# Side Chains at the Interface: A Minibinder for an Anti-Sigma Factor Antagonist

A glycine sits in a helix at the heart of this site. With no side chain, it leaves a stretch of backbone exposed among hydrophobic neighbors, with arginines nearby. It belongs to our target, an anti-sigma factor antagonist.

Target sequence: MTVTLGEHNGWSLLRVAGELDMVSAPGVRRAVHELVAEGRRSLVLDLSEVEFCDSTGIGMLVAARRLMRSCAGRMRLVLPARESHVNRVLAAMGVRRLFDIHPDPDTATLERPQDDLGERPVRRSA

The starting design is an 87-residue minibinder: GDDEDEEEEEERIVLKRLLRVLKERLRELKERRKKKKVGKEEVERFKRNVEEQLALLEDFFGDDESRRIIEEFMADFNDDVDDVLRL

Co-folded model of the target and the binder:
Amino acid sequence: MTVTLGEHNGWSLLRVAGELDMVSAPGVRRAVHELVAEGRRSLVLDLSEVEFCDSTGIGMLVAARRLMRSCAGRMRLVLPARESHVNRVLAAMGVRRLFDIHPDPDTATLERPQDDLGERPVRRSA
Amino acid sequence: GDDEDEEEEEERIVLKRLLRVLKERLRELKERRKKKKVGKEEVERFKRNVEEQLALLEDFFGDDESRRIIEEFMADFNDDVDDVLRL
């Protein structure tokens, strides 16, 4: 499992690849917490390269949503392909309706966030 | 406030669905056990794995009602696992 942090059009982009499970989920949650602690309020969580997600991975998504809501932040998801097992599981669990879901990072970051001042692709907000 | 209660209730619906997934996996394990394709040790490993997952879910959901839901699930789950171990 890998986690990378980037920036797209004023959004913090946190990309997760591989397995999102009992071992990896706490680290992803911590990464989101650190972004909020640094003052970041607009997050895209990109799961497009996640190949496996279990109950704890989904629980972590809920925890991240609660955190972003607690700071009046914005959170968007990018999911794996619609035909993927992971996407079907998330749909069946009702998770998709909890989030603002987009097909890819470019689409998820197309609209500049209202709360992030001056965050553009060529300049980091921190 | 009342808005936070509504959001927590929607999240608890997700929690209940996640717990159903764990119960379905136990059902599948039971069928494999009936066919003698899995031994007692594998059932015990599954039990420990679920217990670890439930601990994380209690942390991730965080509220008292979610904790109660998970603890009730655990009691029922333990009874069901004991039945599977007796196969």

Everything described here, structures and outcomes alike, is predicted, and none of it rests on measured binding.

The binder meets the target with two helices. On helix 1, E7 and E11 form salt bridges with target R65, R66 and R69, while R17, L18 and V21 gather around target M93. On helix 2, L56 lies against target M22, P26 and T56, D59 pairs with target R29, and F60 and F61 cover the glycine, target G59. Each trial edits the current lead, the best design so far.

## Trial 1: R20→E/D59→E

R20→E/D59→E is predicted to be tolerated, with no clear gain. Binder position 20 has no steady target contact with either charge. At position 59, the longer glutamate keeps the salt bridge to target R29 and also rests against it, so the chemistry changes little. The starting design remains the current lead.

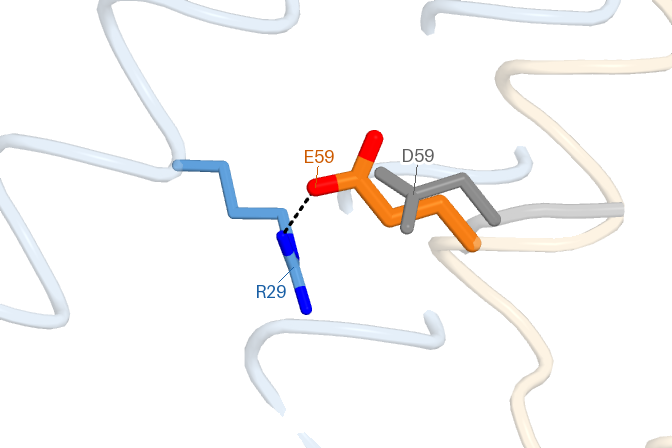
Binder edit D59→E beside target R29, with the old side chain in gray, the new one in orange and the target in blue. Only one of the repeated predictions is pictured each time, with dashes for its possible hydrogen bonds; the text follows the consensus of the predictions, so the two can differ.

## Trial 2: E7→N/E11→K

With E7→N/E11→K, predicted affinity is far lower. In the current lead, binder E7 pairs with target R65 and R69, and binder E11 pairs with target R65 and R66 while touching V62. The variant cannot be placed on the target with confidence. Removing both acids and adding a positive charge beside these arginines probably replaces attraction with repulsion.

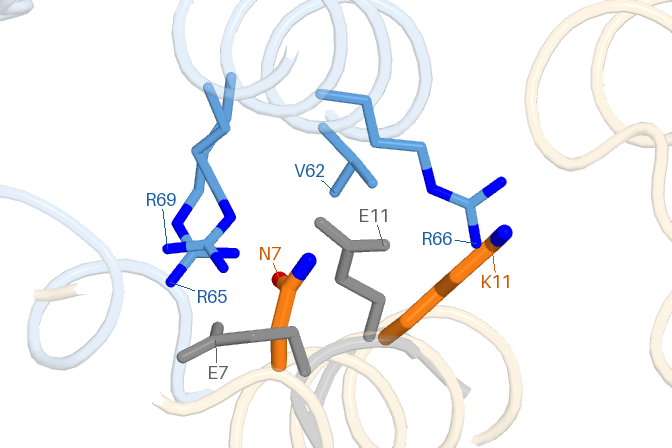
E7→N/E11→K overlaid on the earlier pose, with target V62, R65, R66 and R69.

## Trial 3: V21→M/F61→I

The V21→M/F61→I variant is inferior by the score. Binder position 21 trades its contact with target M93 for one with S55. Binder I61 keeps the backbone hydrogen bond to target R66 but loses the ring's contacts with target G59 and V62. A branched side chain may cover this patch less well than a flat ring, although either edit could be responsible.

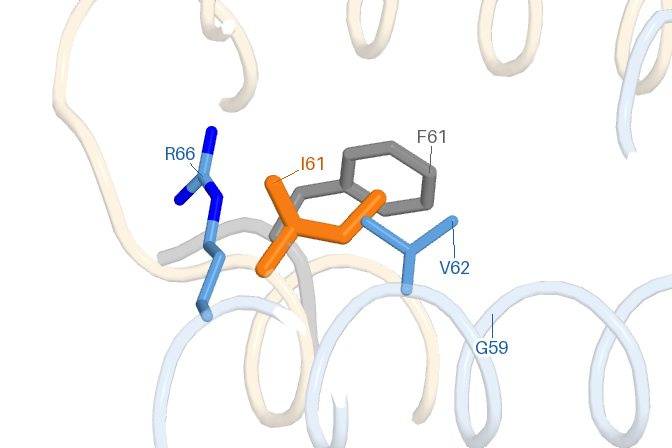
F61→I with target G59, V62 and R66.

## Trial 4: F60→K/F61→Q

F60→K/F61→Q is predicted to be severely damaging. Binder F60 spans target A25, R29, T56, G59, M60 and A63, and binder F61 extends the cover to target V62. With both replaced, no reliable binding arrangement emerges. Flexible polar side chains are costly to take out of water, and they likely suit this mostly nonpolar surface poorly.

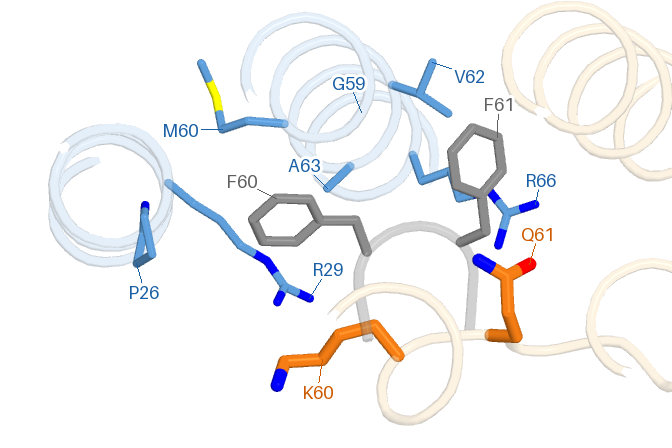
F60→K/F61→Q overlaid on the earlier pose, with target residues including R29, G59, M60, V62 and A63.

## Trial 5: R17→N/G62→P

After R17→N/G62→P, predicted affinity is essentially unchanged. Like the arginine, binder N17 leans on target M93 and hydrogen-bonds to its backbone, so this contact appears not to need a positive charge. In the binder loop, P62 settles against target R66, but binder E11 loses its packing against that arginine and binder F61 its hydrogen bond to it. Gains and losses may cancel, and the variant is set aside.

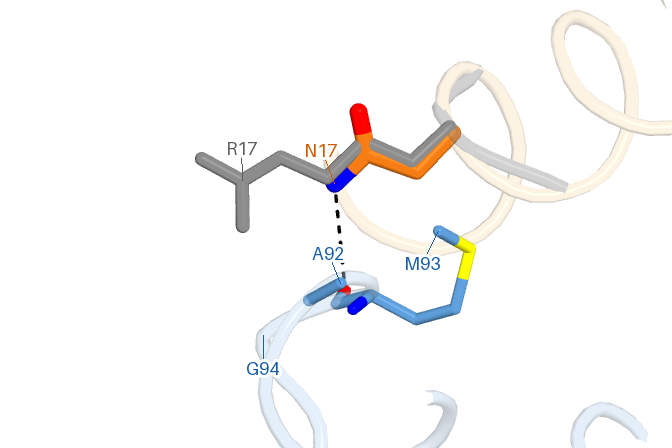
R17→N with target A92, M93 and G94.

## Trial 6: V14→F/F60→I

The design carrying V14→F/F60→I is expected to be a much weaker binder. Binder V14 only grazes the target, whereas F14 presses against target I58, V62, M93, V95 and L98. Binder I60, however, retains just target R29, G59 and A63, giving up A25, T56 and M60. The lost ring may outweigh the new contacts, or F14 may itself be too bulky.

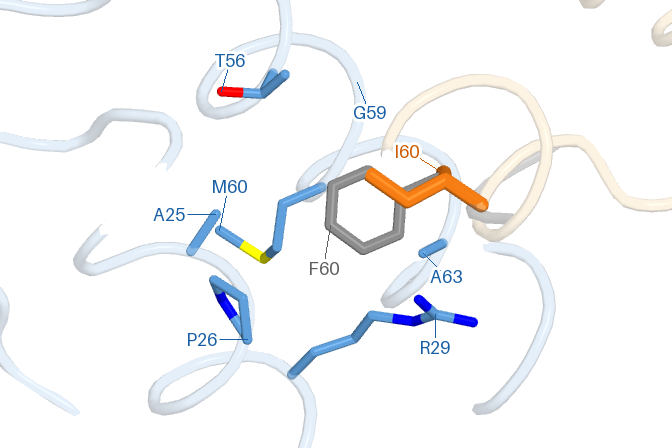
F60→I with target A25, P26, R29, T56, G59, M60 and A63.

## Trial 7: V14→G/D59→W

V14→G/D59→W is predicted to diminish binding sharply. Binder G14 keeps only a faint contact with target V95. Binder W59 lies against target P26 and R29 and forms a backbone hydrogen bond to R29, but the salt bridge disappears, as does the one between binder E7 and target R65. Lost charge pairing and glycine's tendency to loosen helices are both plausible causes.

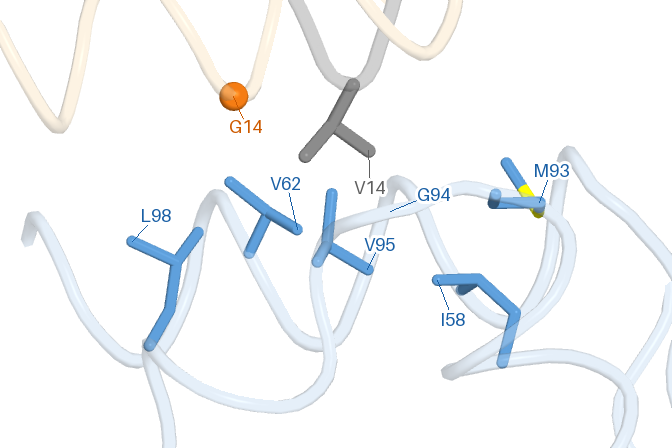
V14→G with target I58, V62, M93, G94, V95 and L98.

## Trial 8: L57→Y/D59→G

Predicted affinity is much lower for L57→Y/D59→G. In the current lead, binder L57 brushes target S55, T56 and G59, while binder D59 pairs with target R29. The variant has no dependable placement. Tyrosine may crowd the interface, while glycine removes a charge and may destabilize helix 2.

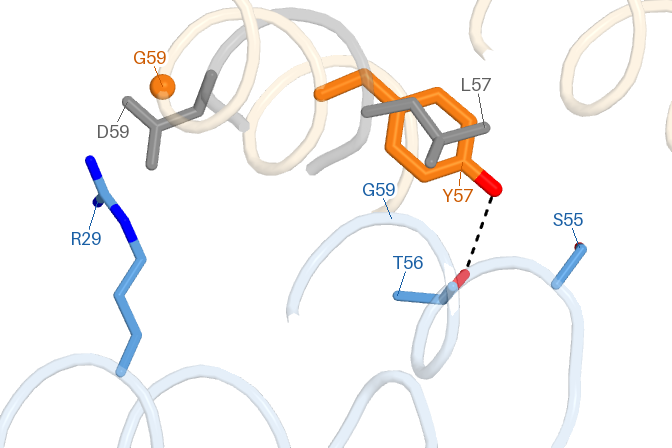
L57→Y/D59→G with target R29, S55, T56 and G59.

## Trial 9: V14→I/F60→Y

V14→I/F60→Y is predicted to be advantageous. One carbon larger than valine, binder I14 turns glancing contacts with target V95 and L98 into close packing. Binder Y60 keeps a ring against target R29, G59, M60 and A63 and adds a backbone hydrogen bond to target R66.

Both edits add a little size while preserving the side chain's character, which may improve the fit without disturbing it. Neither is tested alone, so the credit belongs to the pair. Both are carried forward in the current lead.

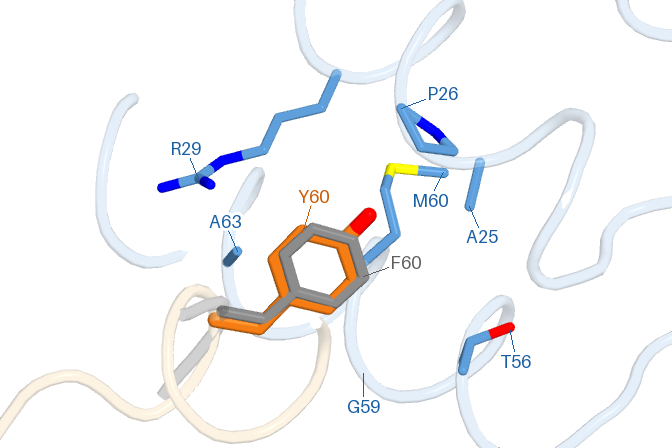
F60→Y with target A25, P26, R29, T56, G59, M60 and A63.

## Trial 10: Q53→H/G62→Q

By the score, Q53→H/G62→Q is far inferior to the current lead. Binder H53 still touches target M22 and T56 and gains a hydrogen bond to target D54. Binder position 62 swaps a marginal contact with target R66 for one with R29. These contacts do not explain so large a drop.

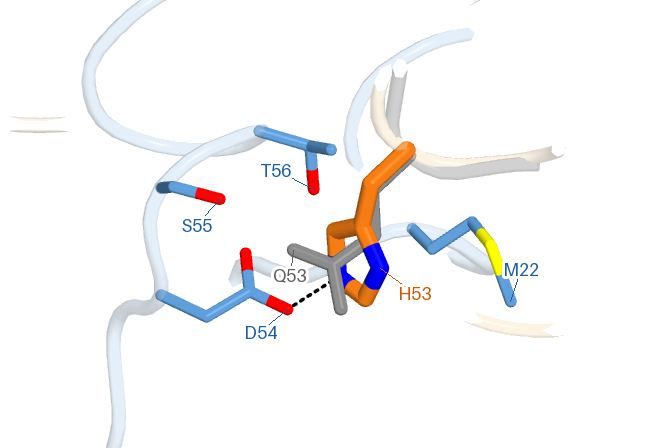
Q53→H with target M22, D54, S55 and T56.

## Trial 11: L57→A/F61→E

L57→A/F61→E is expected to give a far weaker binder. Alanine shortens a side chain that skims target S55, T56 and G59, and glutamate replaces the ring covering target G59 and V62. The modelled complex is too uncertain to supply new contacts. A charge on this nonpolar patch is probably costly, and losing the leucine may add to the harm.

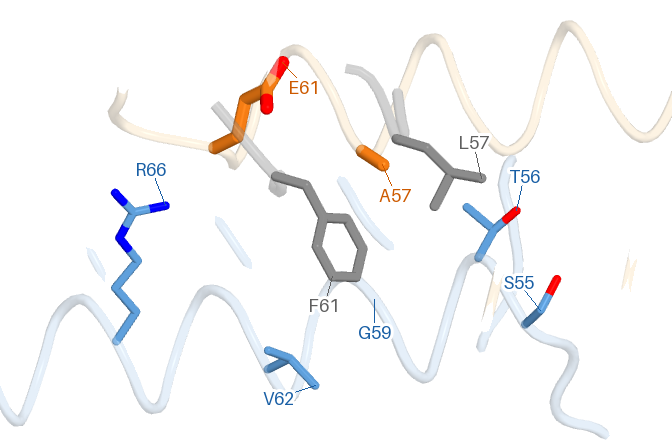
L57→A/F61→E with target S55, T56, G59, V62 and R66.

## Trial 12: R17→N/L56→W

R17→N/L56→W is predicted to boost binding. Binder N17 again preserves both kinds of contact with target M93. Binder W56 rests on target M22 and P26, though it lacks leucine's contact with target T56. Helix 1 contacts also shift: binder E10 reaches target R97, binder E11 reaches target L98, and binder I14 exchanges target V95 for G94.

A broad indole ring suits methionine and proline, which offers one explanation. The neutral result for R17→N in trial 5 fits that reading, but another edit accompanies it there, so the tryptophan's effect is not isolated. Both edits join I14 and Y60 in the current lead.

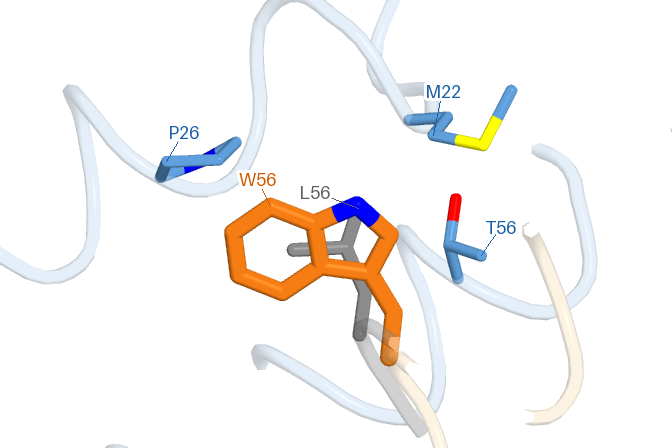
L56→W with target M22, P26 and T56.

## Trial 13: E4→Y/L18→I

E4→Y/L18→I leaves predicted affinity about the same. Binder position 4 lies in a loop and makes no lasting target contact in either form. Binder I18 touches target S55, I58 and M93 just as leucine does, suggesting that either isomer fits. Neither edit is kept.

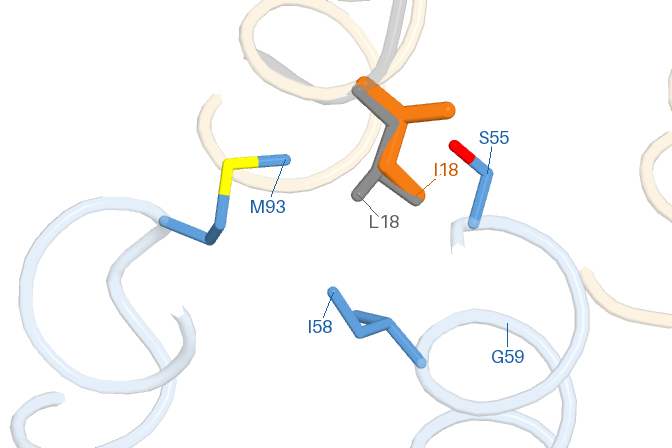
L18→I with target S55, I58, G59 and M93.

## Trial 14: L57→V/D59→L

The L57→V/D59→L design is expected to be a weaker binder. Binder V57 keeps contact with target S55 and adds T56. Binder L59 cannot form the salt bridge to target R29 and finds no other steady partner. The missing charge pair is a likely cause, although valine also favors helices less than leucine does.

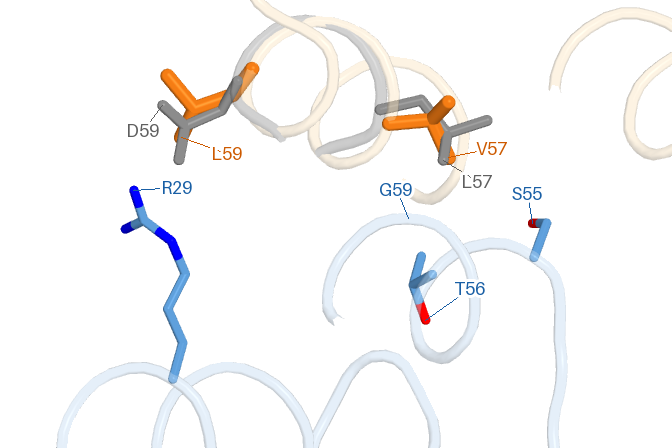
L57→V/D59→L with target R29, S55, T56 and G59.

## Trial 15: E7→D/Y60→H

E7→D/Y60→H is predicted to be highly damaging. Binder D7 retains the salt bridges to target R65 and R69. Binder H60 hydrogen-bonds to target R29 and still touches it and A63, but loses target T56, G59 and M60. The salt bridge from binder D59 also disappears. This pattern points toward the smaller, more polar ring, without ruling out a cost from the shorter acid.

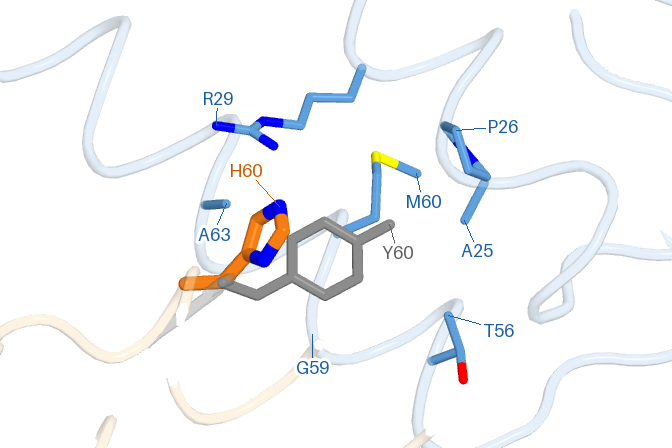
Y60→H with target A25, P26, R29, T56, G59, M60 and A63.

## Trial 16: V21→I/F61→M

For V21→I/F61→M, predicted affinity is far lower. In the current lead, binder V21 touches target M93, and binder F61 covers target G59 and V62. Both replacements are hydrophobic, yet the variant finds no convincing position on the target. Shape therefore seems to matter at one or both positions. As in trial 3, they change together, so their effects cannot be separated.

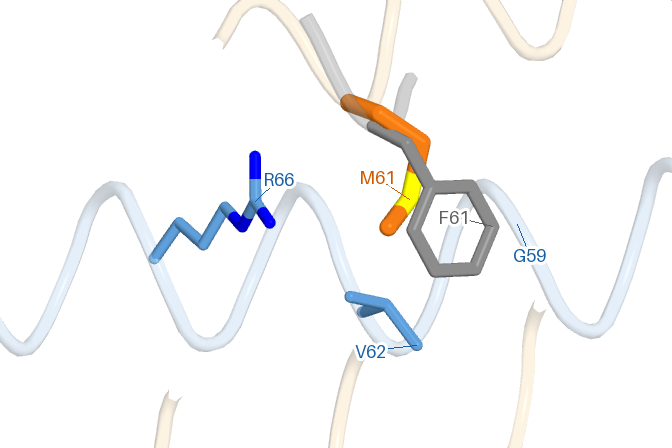
F61→M with target G59, V62 and R66.

## Trial 17: I13→F/Y60→E

The I13→F/Y60→E variant is greatly inferior by the score. Binder I13 scarcely reaches target M93, whereas F13 lies against target G94 and R97. Binder E60 forms a salt bridge to target R29, but binder D59 loses its own, and the tyrosine's contacts with target T56 and M60 vanish. The design appears to swap one charge pair for another while sacrificing packing, though F13 may contribute too.

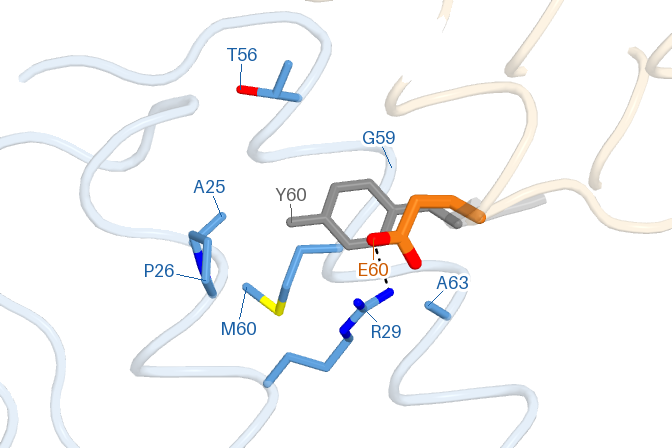
Y60→E with target A25, P26, R29, T56, G59, M60 and A63.

## Trial 18: Y60→R/F61→R

Y60→R/F61→R is predicted to diminish binding drastically. Both rings over target G59 are gone, and no trustworthy complex is obtained. As in trial 4, polar side chains probably suit the patch poorly, and these positive charges may also repel target R29 and R66.

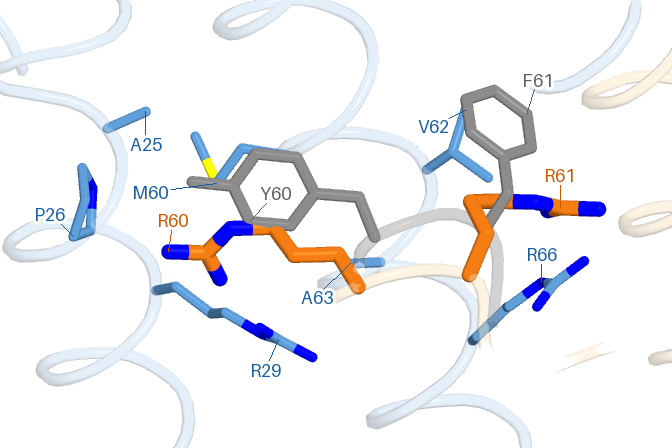
Y60→R/F61→R overlaid on the earlier pose, with target residues including R29, M60, V62, A63 and R66.

## The final design: V14→I/R17→N/L56→W/F60→Y

The best design overall comes from trial 12 and includes the edits of trial 9. It is expected to be a stronger binder than the starting design, and its interface is predicted with confidence.

Final sequence: GDDEDEEEEEERIILKNLLRVLKERLRELKERRKKKKVGKEEVERFKRNVEEQLAWLEDYFGDDESRRIIEEFMADFNDDVDDVLRL

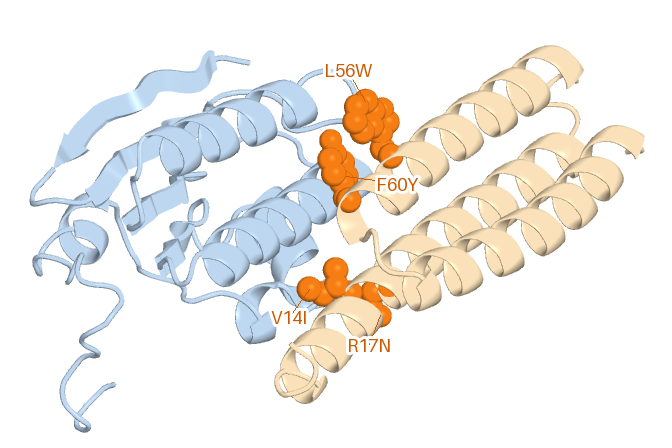
The final complex, with the target in pale blue, the binder in pale orange and the side chains from V14→I/R17→N/L56→W/F60→Y as orange spheres.

## What this target wants from a binder

At the center, the predictions favor aromatic rings on helix 2: tyrosine at binder position 60 and phenylalanine at 61 around target G59, with tryptophan at binder position 56 against target M22 and P26. On helix 1, they favor medium-sized aliphatic side chains: isoleucine at 14 near target V62 and L98, then leucine or isoleucine at 18 and valine at 21 near target M93. At binder position 17, either asparagine or arginine supplies the hydrogen bond to that methionine's backbone.

Around this core, the predictions favor acids facing the target's arginines. Binder positions 7 and 11 pair with target R65, R66 and R69, and either aspartate or glutamate at binder position 59 pairs with target R29.

Because the edits come in pairs, advice on any single position is an inference. With that caution, the predictions argue against stripping away those acids, placing positive charges near the target's arginines, putting glycine in the contact helices, or replacing the rings at binder positions 60 and 61 with aliphatic, charged or smaller polar side chains.